# Replacements in a minibinder against a putative D-arabinitol 2-dehydrogenase

The target was a putative D-arabinitol 2-dehydrogenase from Sordariomycetes, possibly a single domain of it.

Target sequence: MASLRRPECSKSALPVYNSSKAAVIQLARNLAMEWSPIREDGTGGIRVNCISPGHILTPMVLKNFEEDPGLREKWEAANMMGRLAETSEFKGAALFLLSSASSFMTGNNLIIDGGHTSW

Starting binder: MHDADPRGDPDRPQPGALILASPDAVVLLTPSPGVSPEERRARLRALREAARRVRAAMERAAR

Predicted structure:
Amino acid sequence: MASLRRPECSKSALPVYNSSKAAVIQLARNLAMEWSPIREDGTGGIRVNCISPGHILTPMVLKNFEEDPGLREKWEAANMMGRLAETSEFKGAALFLLSSASSFMTGNNLIIDGGHTSW
Amino acid sequence: MHDADPRGDPDRPQPGALILASPDAVVLLTPSPGVSPEERRARLRALREAARRVRAAMERAAR
């Protein structure tokens, strides 16, 4: 999630952003624990997994790049692959996680971020 | 279902699979074939509510 902030404040904003991502991942793990087992009453048997995308080249992100000309180069350089993702690049992972091909996966977090390093 | 035909394909999405997207992560629910439509809908509602509460807590912490 992009926000307007001072360069010095970008360091102070990273813990909140990382906490929010971690909270969603932990929520998925908790729900996987509760919902994955098949119970005697026939309920359950629901796997729960996450995809954690890196930065995606969306219309909102493009607008932010127009307002901050150096931001795109900074974001692209943070990825080992040197570019941002397209929305379409997550379809295969979603299909995999929604199919029986991932039948032993639950509570998992699949990171798809072009090799982004986060500190 | 008693048919043994194409229902063995491991790459085929399972019926009733759900996706909940958020700005920070995409959460995917994959129900087994025996899960009722009623339970699937209830779990989707529960996930949406839980995600909303997590977002609200994060917004409070960011102030």

All structures and outcomes here came from computed predictions, and no affinity was measured.

Mutant 1. Binder valine 26 went to proline and leucine 29 to asparagine, both in the second strand. Val26 had made a backbone hydrogen bond with target Ile51, and Leu29 had rested against target Trp35 and Val48. The mutant came out far behind the starting design in the prediction, with no reliable binding position. Proline lacks the amide hydrogen used in strand pairing, and asparagine suits a hydrophobic patch poorly, so either could have been responsible.

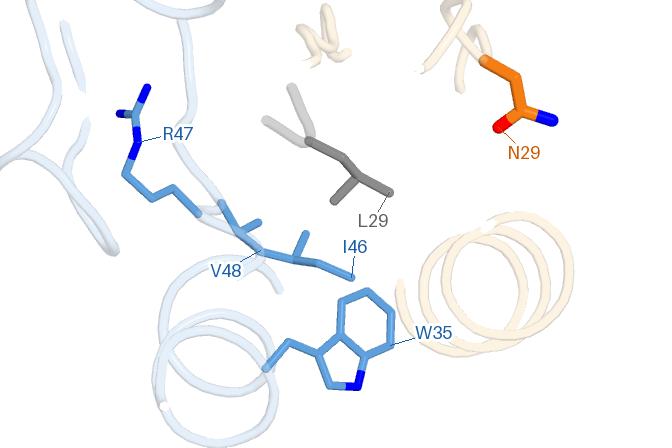
Leucine 29 to asparagine, laid onto the earlier pose, with the old side chain gray, the new one orange and target Trp35, Ile46, Arg47 and Val48 blue. Throughout, dashed lines are the polar contacts of just the one model drawn; some don't hold up in repeat predictions, and the text doesn't count them.

Mutant 2. Binder serine 22 became tyrosine and valine 54 threonine. Ser22, in the first strand, had grazed target Val24, while Val54, in the helix, had lain against target Ala23. The prediction placed this pair behind the running best. Tyr22 settled against Val24, but Thr54 only brushed target Ala23 and Leu27, and binder Met58 lost target Ser19. Looser helix packing may have outweighed the new aromatic contact, although the replacements were not separated.

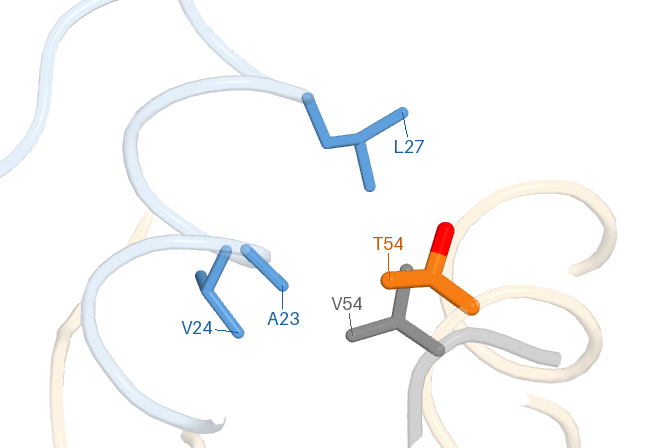
Valine 54 to threonine, with target Ala23, Val24 and Leu27.

Mutant 3. The binder replacements were proline 13 to isoleucine and valine 27 to alanine. Loop residue Pro13 had skimmed target Leu98 and Ser99; Val27, in the second strand, had lightly touched target Val24, Ala28 and Val48 through Cys50. This mutant fell far behind in the prediction and could not be placed dependably on the target. Such light contacts hardly explained the loss, though a more flexible loop or a cavity beside the strand might have.

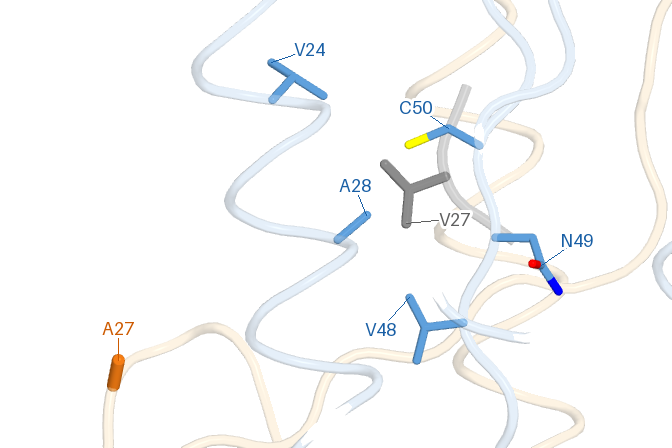
Valine 27 to alanine, laid onto the earlier pose, with target Val24, Ala28, Val48, Asn49 and Cys50.

Mutant 4. In the binder's N-terminal loop, proline 10 was changed to arginine and glutamine 14 to leucine. Pro10 had lacked a consistent partner, and Gln14 had just reached target Leu98. The result was about level with the running best in the prediction. Arg10 found no lasting contact either, and Leu14 still only grazed Leu98, so the interface probably changed little.

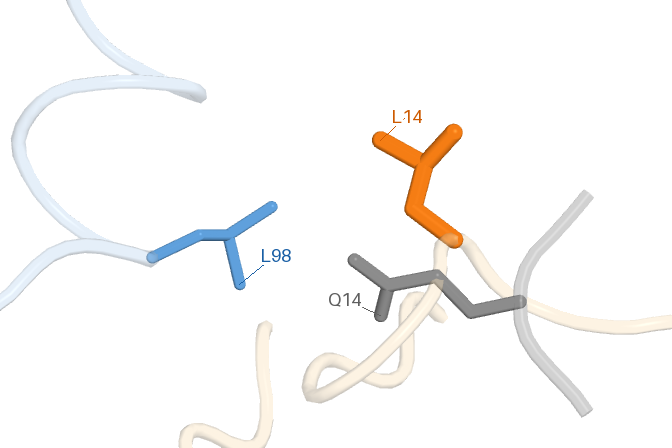
Glutamine 14 to leucine, with the old binder laid onto the new pose near target Leu98.

Mutant 5. Binder valine 27 to alanine was paired with alanine 62 to arginine, at the end of the helix. Val27 had brushed the target around Val24 and Cys50, and Ala62 had grazed target Val16. In the prediction the pair came out far behind, without a trustworthy pose. Ala27 was shared with mutant 3 and was therefore the likelier cause, though never tested alone. Valine's branched side chain favors strands and may have supported this one.

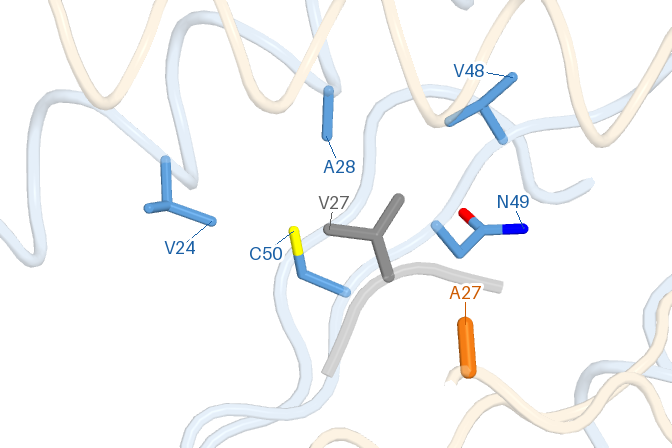
Valine 27 to alanine, laid onto the earlier pose, beside target Val24, Ala28 and Val48 through Cys50.

Mutant 6. Binder aspartate 9, a loop residue without a regular target partner, was changed to serine. The predicted standing was essentially unchanged. Ser9 formed a hydrogen bond to target Ser100 through its backbone, but an exposed bond competes with water and perhaps added little.

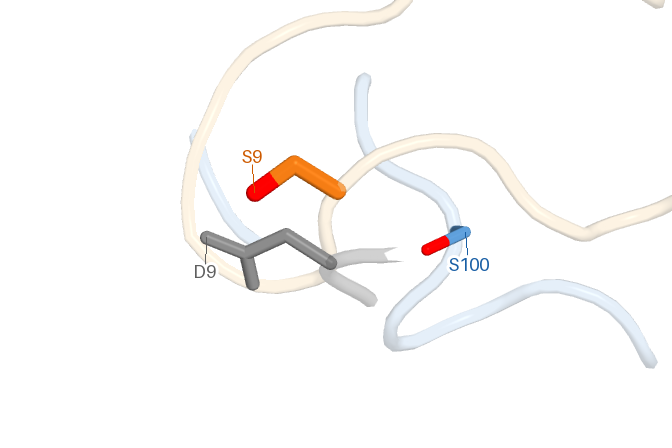
Aspartate 9 to serine, with target Ser100.

Mutant 7. Binder glutamine 14 to leucine was tried alone, at the loop position that had grazed target Leu98. It finished roughly even with the running best in the prediction. Leu14 made a backbone hydrogen bond with Leu98 and leaned on target Ser99, while binder Pro13 reached target Leu95. These contacts had not appeared in mutant 4, suggesting a loop that could shift at little gain or cost.

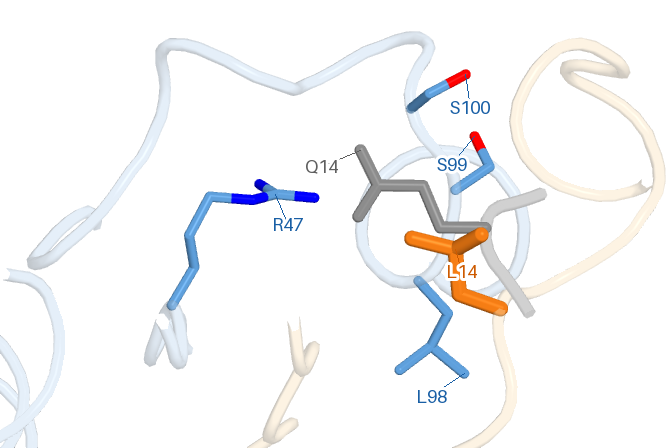
Glutamine 14 to leucine, with target Arg47, Leu98, Ser99 and Ser100.

Mutant 8. Binder alanine 17 became glutamate and glutamate 39 asparagine. Ala17, in the loop, had skimmed target Leu98. Glu39, in the helix, had lain against target Thr43 and Ile46 and hydrogen-bonded to the Gly44 backbone. The mutant came out behind in the prediction. Glu17 still only skimmed Leu98; Asn39 kept Thr43, lost Ile46 and bonded to the backbone of target Gly42 instead. The shorter reach at 39 or the charge near Leu98 could have been the cost.

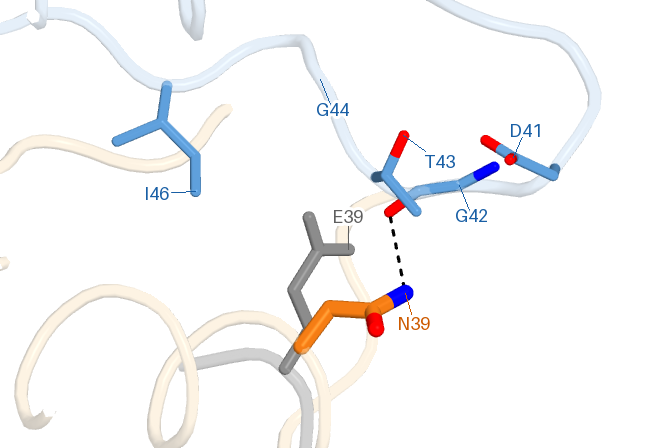
Glutamate 39 to asparagine, with target Asp41, Gly42, Thr43, Gly44 and Ile46.

Mutant 9. Binder alanine 25, which had touched target Val24 from the start of the second strand, was changed to leucine. This mutant came out ahead in the prediction and became the running best. Leu25 kept Val24 and extended to target Ile25 and Cys50. Other gains included binder Val27 against Cys50 and a backbone hydrogen bond from binder Asp24 to target Lys21. Leucine probably filled hydrophobic space between the target's helix and strand that alanine had left open.

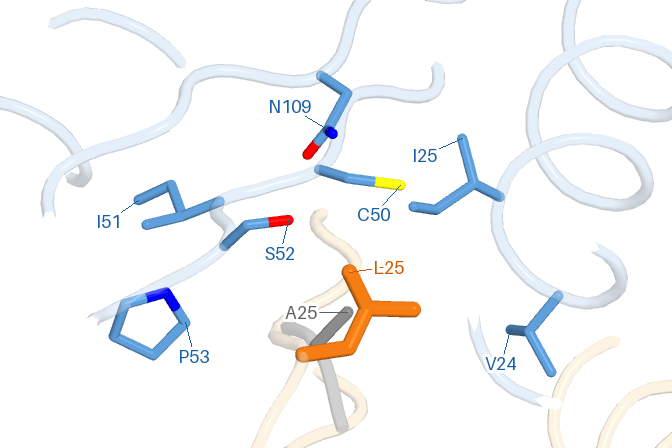
Alanine 25 to leucine, with target Val24, Ile25, Cys50 through Pro53, and Asn109.

Mutant 10. With Leu25 carried forward, binder serine 32 went to asparagine. This loop residue had hydrogen-bonded to the backbone of target Gly45 through both main chain and side chain. The prediction showed no clear difference. Asn32 preserved that bonding and added some packing against Gly45, so either small polar residue appeared to serve.

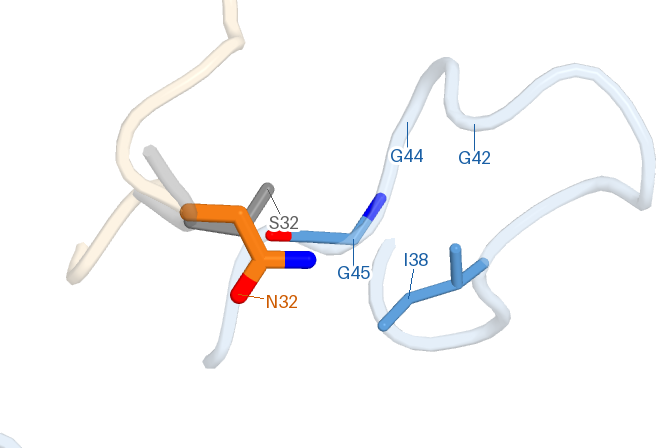
Serine 32 to asparagine, with target Ile38, Gly42, Gly44 and Gly45.

Mutant 11. Binder glutamine 14 was changed to valine and alanine 46 to leucine. In the running best, Gln14 had shared a backbone hydrogen bond with target Leu98, and helix residue Ala46 had touched target Trp35. The pair moved ahead in the prediction, and both replacements were kept. The binder shifted, with Leu46 spanning target Trp35, Gly44 and Ile46, and Val14 retaining its bond while resting on target Ser99. Binder Gly8 and Pro10 gained target Ser100 and Ala101, respectively, while binder Asp24 left target Tyr17. Fuller hydrophobic packing at 46 was a plausible reason, but neither replacement was isolated.

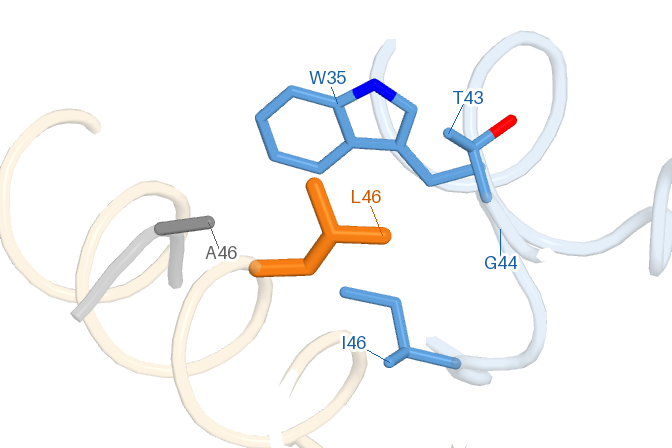
Alanine 46 to leucine, with the old binder laid onto the new pose near target Trp35, Thr43, Gly44 and Ile46.

Mutant 12. Binder threonine 30, in the second strand, became arginine. Thr30 had paired its backbone with target Arg47, lain against Arg47 and Leu98, and hydrogen-bonded to the target Leu97 backbone. The mutant dropped far behind the running best in the prediction. Arg30 kept the pairing and packing, but bonded to the Leu98 backbone instead and brought a positive charge close to Arg47. Binder Gly8 and Pro10 lost their hold on target Ser99 through Ala101. Repulsion, perhaps with crowding, was the likely cause.

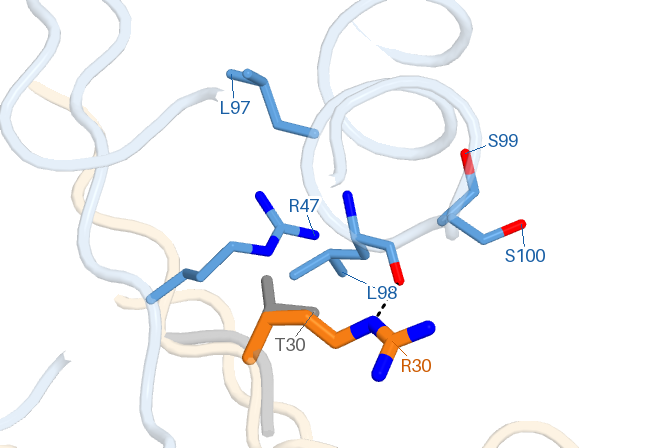
Threonine 30 to arginine, with target Arg47 and Leu97 through Ser100.

Mutant 13. Binder alanine 17 went to valine and leucine 47 to phenylalanine. Ala17 had rested on target Leu98, and Leu47, in the helix, on target Ile46. The prediction put this mutant far behind. The binder moved, Phe47 met target Leu27, Ala28 and Leu31, and Val17 only brushed Leu98. The Gly8 and Pro10 contacts disappeared. Extra bulk at either position may have forced a less favorable fit.

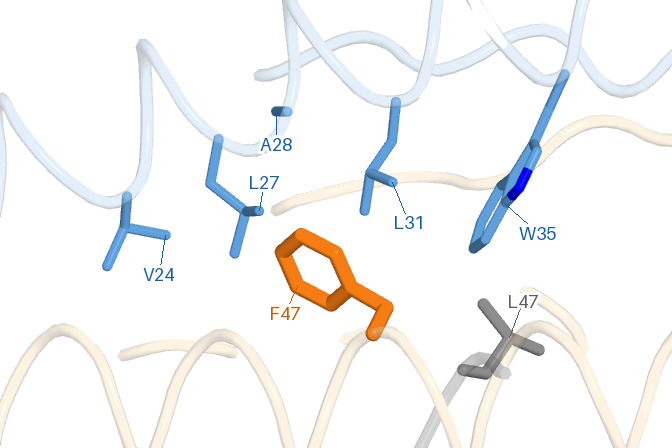
Leucine 47 to phenylalanine, with the old binder laid onto the new pose near target Val24, Leu27, Ala28, Leu31 and Trp35.

Mutant 14. The binder replacements were valine 26 to tyrosine and alanine 50 to valine. Val26 had paired its backbone with target Ile51, and helix residue Ala50 had sat against target Trp35. This combination also came out far behind in the prediction. Tyr26 kept the pairing and added packing on target Ile51 and Pro53, while Val50 met target Leu27 in a shifted pose. Binder Asp24 gained a salt bridge to target Lys21, but Gly8 and Pro10 again let go. Either larger side chain could have displaced the binder.

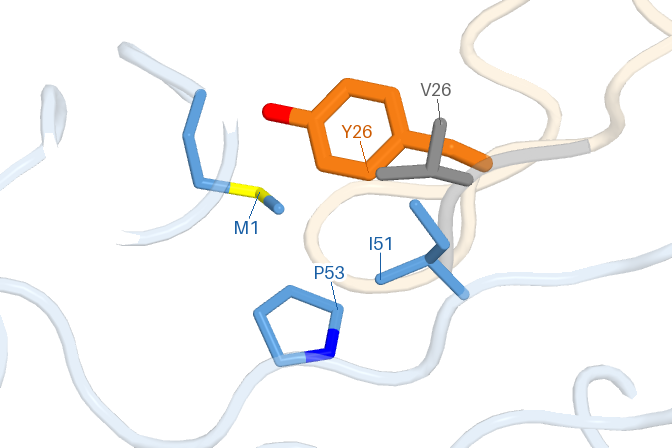
Valine 26 to tyrosine, with target Met1, Ile51 and Pro53.

Mutant 15. Binder alanine 17, lying against target Leu98, was changed to serine. The mutant held about even in the prediction. Ser17 kept the contact, probably because it was close to alanine in size.

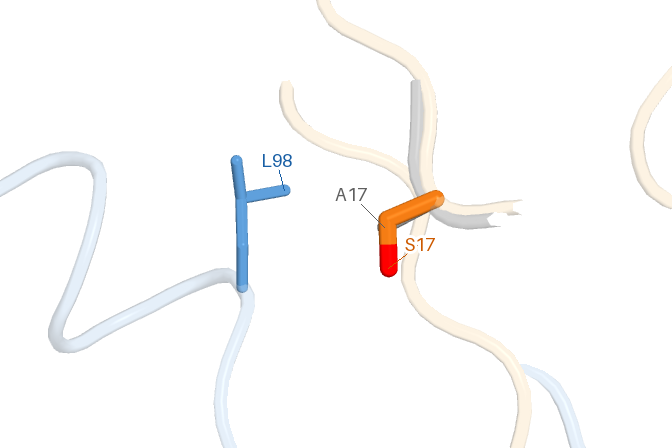
Alanine 17 to serine, with target Leu98.

Mutant 16. Binder aspartate 11, a loop residue that had grazed target Leu95, became tyrosine. It came out neither clearly ahead nor behind in the prediction. Tyr11 lay against target Phe96 and Ala101, while binder Gly8 lost its hydrogen bond to target Ser100. The gain and loss may have offset each other, or both may have mattered little.

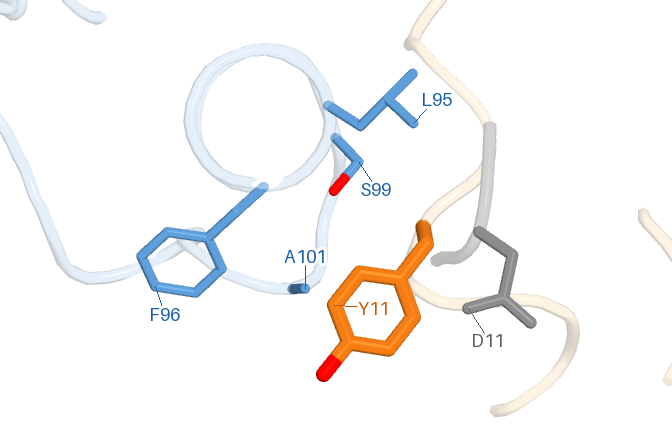
Aspartate 11 to tyrosine, with target Leu95, Phe96, Ser99 and Ala101.

The overall best was mutant 11, carrying glutamine 14 to valine, alanine 25 to leucine and alanine 46 to leucine. It came out far ahead of the starting design in the prediction, with a confidently modelled interface.

Final binder: MHDADPRGDPDRPVPGALILASPDLVVLLTPSPGVSPEERRARLRLLREAARRVRAAMERAAR

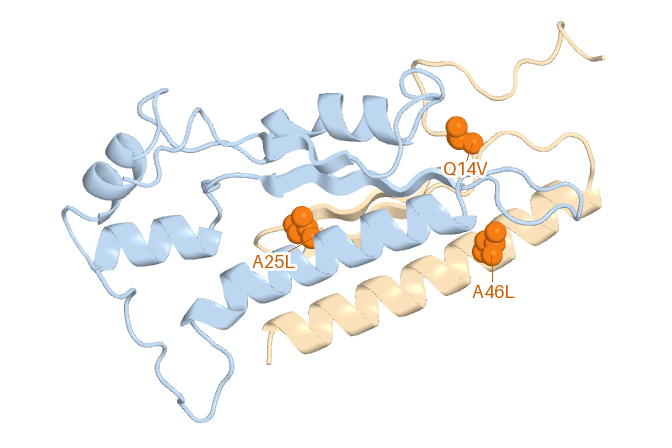
The final complex, with the target pale blue, the binder pale orange and side chains differing from the start as orange spheres.

The predictions favored a binder strand paired along the target's Arg47 to Ile51, with backbone hydrogen bonds from binder Val26, Leu28 and Thr30. Hydrophobic side chains surrounded that pairing: Leu25 against target Val24, Ile25 and Cys50; Leu28 against target Ile51, Ala94, Leu97 and Leu98; Leu29 against target Val48; and Leu46 against target Trp35 and Ile46. Binder Val14 lay along target Leu98 and Ser99. Small residues suited binder position 17, small polar ones suited 32, and loop positions 9 and 11 tolerated change.

The clearest thing to avoid was arginine at binder position 30, beside target Arg47. On evidence from paired replacements only, the predictions also argued against proline at 26, alanine at 27, polar residues at 29 and 54, a shorter side chain at 39, and added bulk at 17, 26, 47 or 50.